A tryptophan on a loop of the target, a pyridoxamine 5'-phosphate oxidase family protein from a Chloroflexota bacterium, meets the second and third helices of a 67-residue minibinder. Around it lie another tryptophan, a short nonpolar strand and several charged side chains.

Target: MTSPRAGRPHMPGYGIATGQEGILPWEWAQKRLENTRNYFVVSSRPDGRPHVMPVWALWLDGLLWFSTARTSTKARNLLANPQISVAVEHGDEAVILEGTAIVEEDHDVLEPVWAAYKAKYEWDVTGESMFFVTPRLVFAFIESSEQFAATATRWRFL

Starting binder: MLTKEEREFYYKAFTEELEEVKDSEKNSDKSMRKLLKKAIKLLDKEDYSEKAFDIYKRALIAVLQNS

Co-folded model of the target and the binder:
């Protein structure tokens, strides 16, 4: 499936529009996922307490790629429970992704990812495994009294 | 301009991480050492330019993403 199904978030009492007019195009979210410098990754500790930490990440071919030390709290959490939430750092044009994070170890798959990550961050992760996030849900919200209710959008990838 | 306490905070954070990765062969850790050494050198010069602060911020995020 090349494009996710667009709809509305469930937010009773906020006046969220119920029709298709004003739904943000998927390209709107993709540009923000692509162009954001810092992202917040949310993972679950074994006891259920949330863990949130900033990362550098790369949106490429419908996946969000990031690198972290295997010994990091987020890596250990995600290896035990792959459920993840990721938010771009901008709250005024919020894009929030929910999905699963899996380690990729195949160097042939990683070669273009390493190159693009280096181009984006001037940071060399060549030769290292990386997490990729497969989205299941993406939410978008615009902080504007004129636009919030009309443009609040949810994309579903099933 | 950083206060003495703020400068000491950055210096401590960067030198501690540099020690953690000092012997690693990973490319990301080589990148980390290069950035942290640059940040420490700028702190030693008391360089508080906009460009220097970009490096301090970048160094902090690099440290945090591996925590």
């Amino acid at each position: 499936m090349t494009s996710p199904r667009a709809g509305r978030p469930h937010m009773p009492g906020y006046g969220i529009a119920t029709g298709q007019e004003g739904i943000l195009p998927w390209e709107w979210a993709q540009k923000r996922l692509e162009n954001t410098r810092n992202y917040f990754v949310v993972s679950s500790r074994p006891d259920g307490r949330p863990h949130v930490m900033p990362v550098w990440a790369l949106w490429l071919d419908g996946l969000l790629w990031f690198s972290t030390a295997r010994t990091s709290t987020k890596a250990r959490n995600l290896l035990a429970n792959p459920q993840i939430s990721v938010a771009v750092e901008h709250g005024d044009e919020a894009v929030i992704l929910e999905g699963t994070a899996i380690v990729e170890e195949d160097h042939d798959v990683l070669e273009p990812v390493w190159a693009a990550y280096k181009a984006k961050y001037e940071w060399d992760v060549t030769g290292e495994s990386m997490f990729f996030v497969t989205p299941r849900l993406v939410f978008a919200f615009i902080e504007s009294s004129e636009q919030f209710a009309a443009t609040a959008t949810r994309w579903r990838f099933l | 301009m950083l206060t003495k306490e703020e400068r000491e905070f950055y210096y401590k954070a960067f030198t501690e991480e540099l020690e953690e990765v000092k012997d690693s062969e990973k490319n990301s850790d080589k990148s980390m050492r290069k950035l942290l050494k640059k940040a420490i050198k700028l702190l030693d010069k008391e360089d508080y330019s906009e460009k220097a602060f970009d490096i301090y911020k970048r160094a902090l995020i690099a440290v945090l993403q591996n925590s």

Every structure and result here reflects a computer model's view of the interface, not an experiment. Each variant is built on and compared with the parent sequence, the best binder so far.

What does R58F+Q65M+N66Q do? In the binder's third helix, Arg58 hydrogen-bonds to the target backbone at Tyr121 and Glu122, Gln65 at Trp56, and Asn66 at Ala69.

Result: Predicted affinity falls sharply, and the binder cannot be placed reliably. Phenylalanine and methionine probably cannot replace the polar bonds, though no single substitution can be blamed.

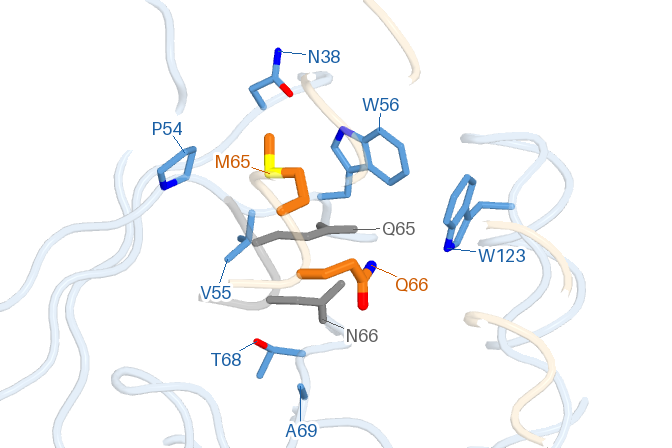
Q65M and N66Q near target Val55, Trp56 and Ala69, with old side chains gray, new ones orange and target residues blue. In every panel, a dashed line is a polar contact in that particular model; only those that persist from model to model count as bonds in the text.

How does S31N+N66R+S67Q fare? Binder Ser31, in the second helix, touches target Trp123 and bonds to the Asp124 backbone. At the binder's tail, Asn66 meets target Ala69, and the Ser67 backbone bonds to target Lys74.

Result: A large predicted loss, with no dependable model of the complex. All three side chains grow, so crowding is possible.

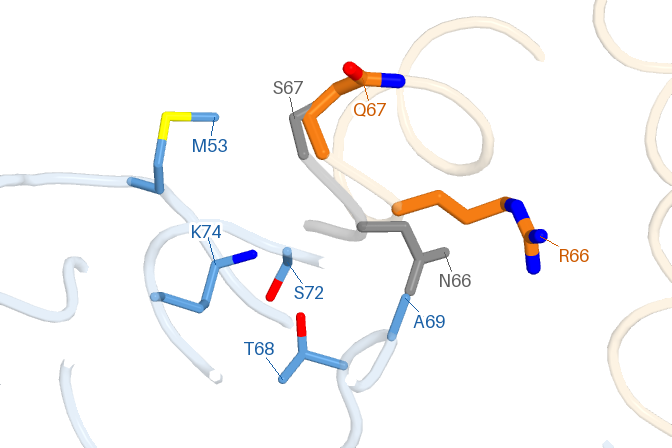
S67Q and N66R beside target Ala69, Ser72 and Lys74.

What about R58L+S67N? Besides making backbone bonds, binder Arg58 rests against target Trp56, while binder Ser67 reaches target Lys74.

Result: The pair is predicted to be very harmful, and the binder's position becomes uncertain. Putting a nonpolar residue at 58 may again be costly.

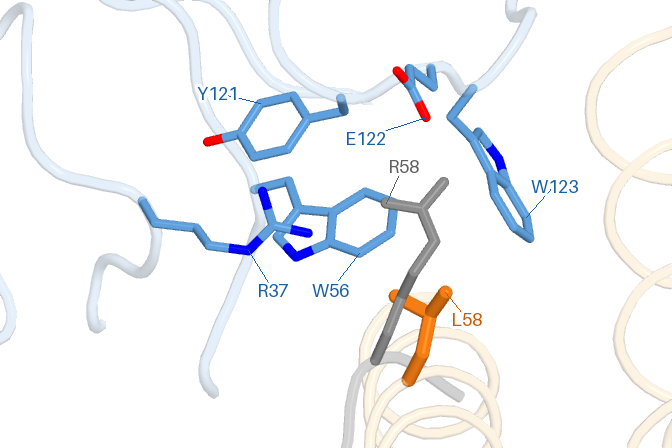
R58L among target Arg37, Trp56, Tyr121 and Glu122.

What follows from L35F+R58K? Binder Leu35 leans on target Trp123 from the second helix, and binder Arg58 sits near the like charge of target Arg37.

Result: Predicted affinity rises, and this variant becomes the parent sequence. Phe35 keeps the Trp123 contact. Lys58 touches both target tryptophans and still bonds to the Tyr121 backbone, though it remains near Arg37. Either substitution may improve the fit around Trp123.

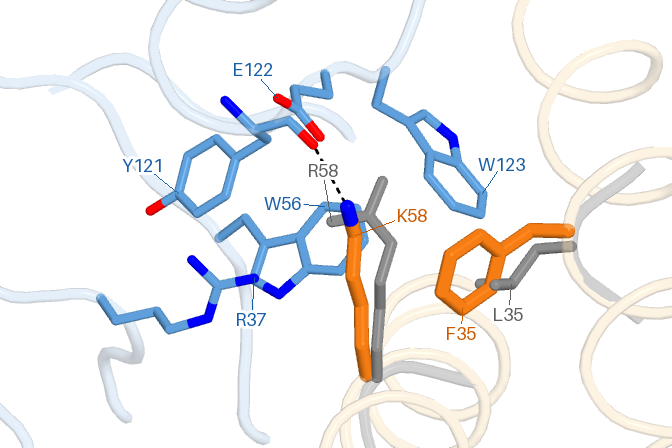
R58K and L35F with target Arg37, Trp56 and Trp123.

Where does S31N+K58R lead? It replaces binder Ser31, next to target Trp123 and Asp124, and returns Lys58, which touches both tryptophans, to arginine.

Result: Predicted affinity drops steeply, leaving no trustworthy contacts. The starting binder accommodates Arg58, so suspicion falls on Asn31, which may be too large for its place.

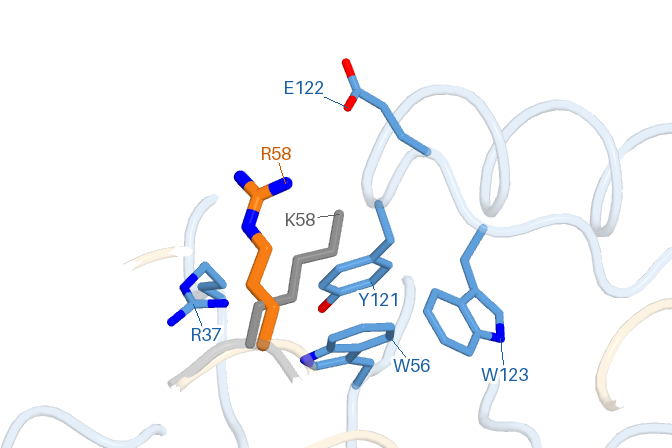
K58R near target Arg37, Trp56 and Tyr121.

What is the effect of Q65N+N66E? Binder Gln65 lies against target Val55 and Trp56, and binder Asn66 against target Ala69.

Result: The predicted loss is large. Asn65 bonds to the target backbone at Trp56 and Ser67, and Glu66 at Ala69, but neither keeps its predecessor's close packing. Hydrogen bonds alone seem insufficient here.

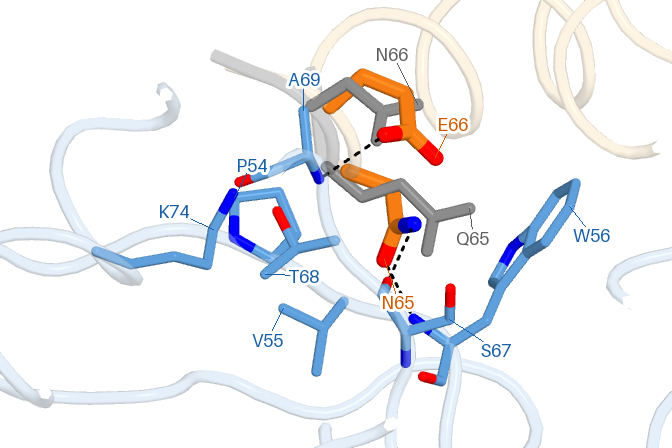
Q65N and N66E beside target Val55, Trp56, Ser67 and Ala69.

How does S28R+K58D+N66L compare? Binder Ser28, early in the second helix, bonds to target Asp124 and Glu128. Binder Lys58 neighbours target Arg37, and Asn66 bonds to the backbone of target Ala69.

Result: A predicted gain, and all three substitutions join the parent sequence. Arg28 forms a salt bridge with target Glu128, lies along Trp123 and Val125, and bonds to target Ser67 and the Thr68 backbone. Asp58 forms a salt bridge with Arg37, and Leu66 settles against target Thr68 and Ala69. Binder Phe35 now also reaches target Trp56 and Glu122, while binder Lys26 slips from Glu128. Better charge pairing and packing plausibly contribute, but their shares cannot be separated.

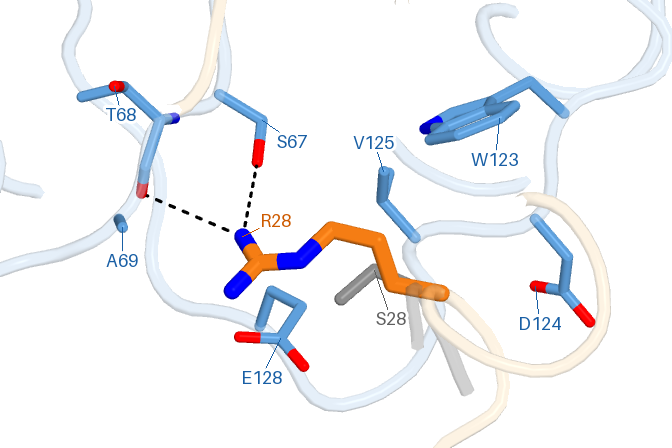
S28R with target Ser67, Thr68, Trp123, Val125 and Glu128.

What happens with M32I+L66Q? Binder Met32 touches target Trp123 from the second helix, and Leu66 covers target Thr68 and Ala69.

Result: Predicted affinity falls a long way. Ile32 still meets Trp123, but Gln66 only grazes the target, and binder Arg28 loses Thr68 and Val125. Weaker packing at 66 or the branched shape at 32 may unsettle neighbouring contacts.

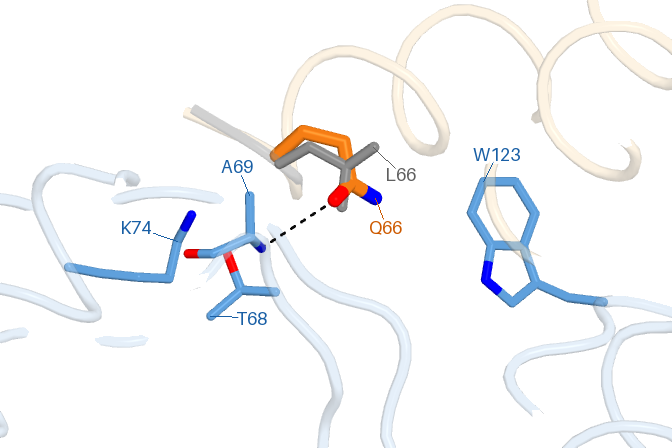
L66Q near target Thr68, Ala69 and Lys74.

And R28L+L66V? Binder Arg28 reaches from target Glu128 to Ser67 and Thr68, while binder Leu66 rests on Thr68 and Ala69.

Result: This is predicted to be strongly harmful. Leu28 keeps the backbone bond to target Asp124 and touches Trp123 and Glu128, but arginine's side-chain bonds vanish. Val66 hardly reaches the surface, suggesting that length matters as well as nonpolar character.

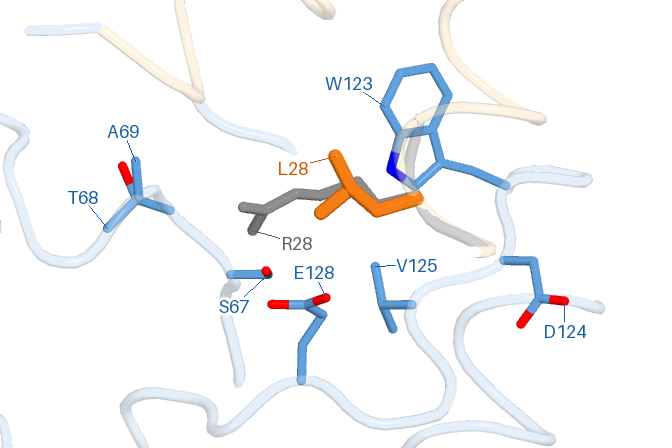
R28L among target Ser67, Trp123, Asp124 and Glu128.

What comes of N27Y+I61Y? Binder Asn27 touches target Asp124 and bonds to the Thr126 backbone. In the third helix, Ile61 sits against target Pro54 and Trp56.

Result: A heavy predicted loss. Both tyrosines keep those neighbours, and Tyr61 adds target Asn38, but the Thr126 bond disappears, as does binder Arg28's bond to target Thr68. The bulky rings may shift the binder out of register.

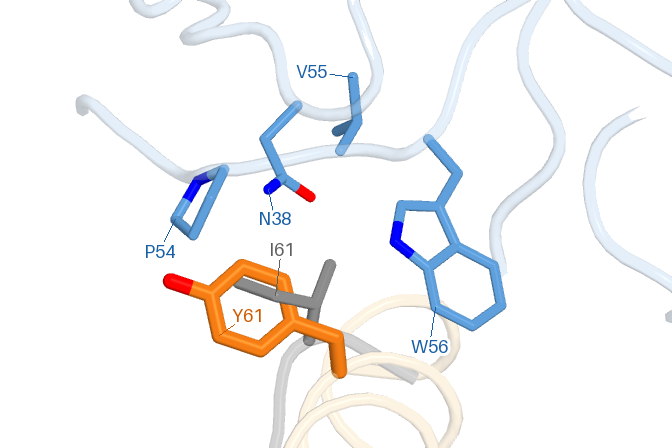
I61Y beside target Asn38, Pro54 and Trp56.

How does the interface respond to K26V+D58E+A62L? The binder's loop residue Lys26 only brushes target Glu128, Asp58 pairs with target Arg37, and Ala62 nestles against target Trp56 and Trp123.

Result: Predicted affinity plunges, and no reliable arrangement emerges. Leucine may not fit by the tryptophans, although the longer acid at 58 could also matter.

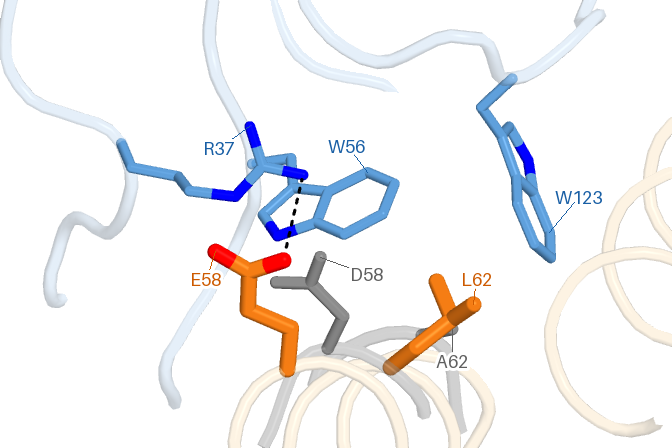
A62L and D58E with target Arg37, Trp56 and Trp123.

What does R28L+S67D bring? Binder Arg28 holds the salt bridge to target Glu128, and the binder's terminal Ser67 bonds through its backbone to target Lys74.

Result: The predicted loss is severe, with the docking unresolved. Both variants carrying Leu28 fare badly, which points to arginine's polar bonds, though neither tests that substitution alone.

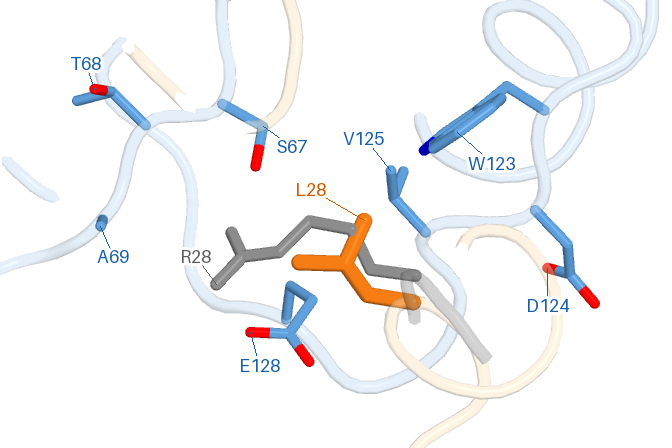
R28L near target Thr68, Val125 and Glu128.

What would you expect of M32A+Q65A? Binder Met32 contacts target Trp123, and Gln65 both touches target Trp56 and bonds to its backbone.

Result: The pair is predicted to be highly harmful, and the binder finds no convincing position. Alanine probably leaves gaps where the longer side chains meet the target.

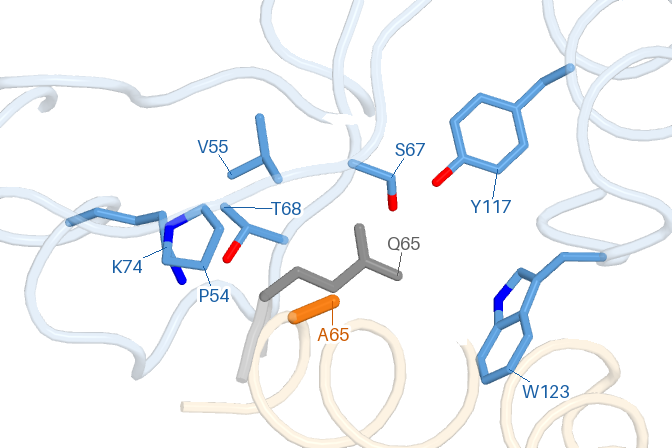
Q65A among target Val55, Thr68, Tyr117 and Trp123.

How about K57T+Q65L? Binder Lys57, in the third helix, skims target Asn38, while Gln65 lies along target Val55 and Trp56.

Result: Predicted affinity falls greatly, and the new contacts are too uncertain to read. Since Lys57 is peripheral, the likelier cause is that leucine cannot make glutamine's side-chain hydrogen bond.

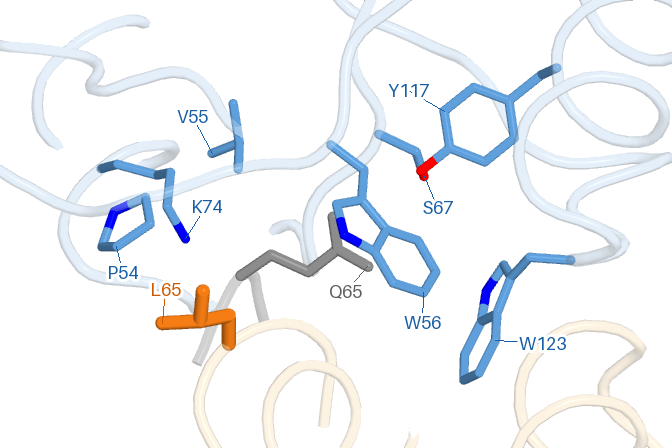
Q65L beside target Val55, Trp56 and Tyr117.

What changes with D58P+I61V? Binder Asp58 pairs with target Arg37, and Ile61 contacts target Pro54 and Trp56.

Result: A major predicted loss, without a credible docking. Proline removes the charge and may distort the third helix, while valine offers less nonpolar surface.

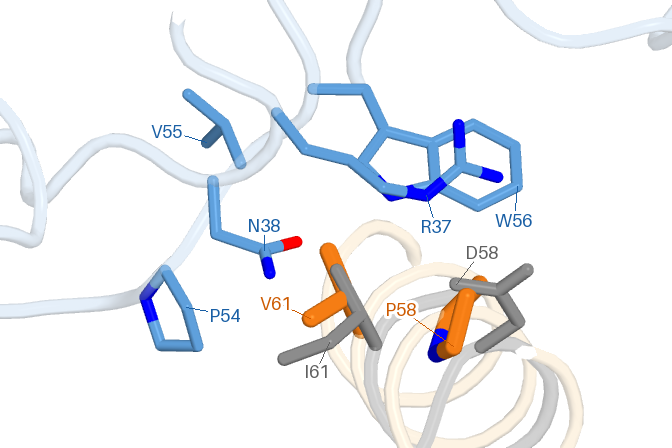
I61V and D58P with target Arg37, Pro54 and Trp56.

Where does F35Y+Q65E leave the binder? Its Phe35 touches target Trp56, Glu122 and Trp123. Its Gln65 meets target Val55 and Trp56, with backbone bonds to Thr68 and Lys74.

Result: Predicted affinity is much lower. Tyr35 gains bonds to target Arg37 and the Tyr121 backbone, but Glu65 keeps only its bond to the Trp56 backbone. Binder Asn27 loses its bond to target Thr126, and Arg28 loses target Thr68 and Val125. A charge at 65 may be costly to bury, or the added hydroxyl may displace the binder.

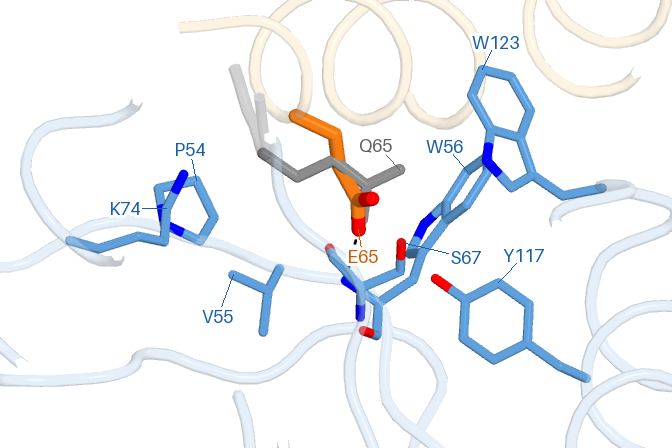
Q65E near target Val55, Trp56 and Lys74.

The best design overall carries S28R+L35F+R58D+N66L, and its predicted affinity is far above that of the start, with a confidently modelled interface.

Final binder: MLTKEEREFYYKAFTEELEEVKDSEKNRDKSMRKFLKKAIKLLDKEDYSEKAFDIYKDALIAVLQLS

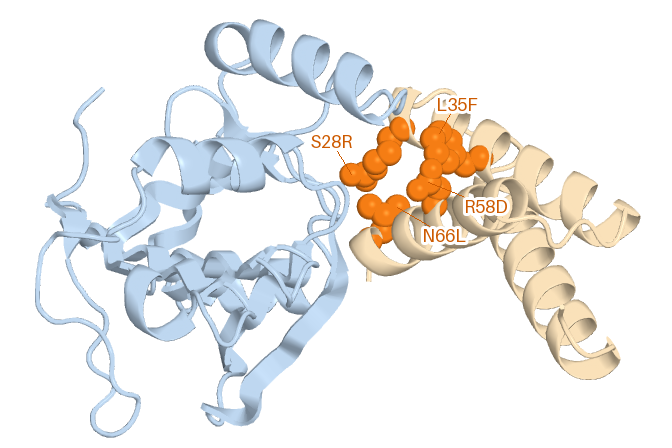
The whole final complex, with the target pale blue, the binder pale orange and side chains that differ from the start as orange spheres.

The predictions favor a binder that surrounds target Trp56 and Trp123 with closely fitted side chains: aromatic Phe35, flexible Met32, and small Ser31 and Ala62. Nonpolar Ile61 and Leu64 extend this cover to the target strand around Pro54, and Leu66 to target Thr68 and Ala69.

They also favor opposite charges, with binder Arg28 facing target Glu128 and binder Asp58 facing target Arg37, and neutral amides at binder positions 27 and 65 that bond to the target backbone. Every variant replacing Gln65 brings a large predicted loss. Because substitutions always come in groups, the cautions are inferences: avoid extra bulk at 31 and 62, shorter side chains at 32, 65 and 66, proline within the third helix, and nonpolar replacements for Arg28 or Gln65.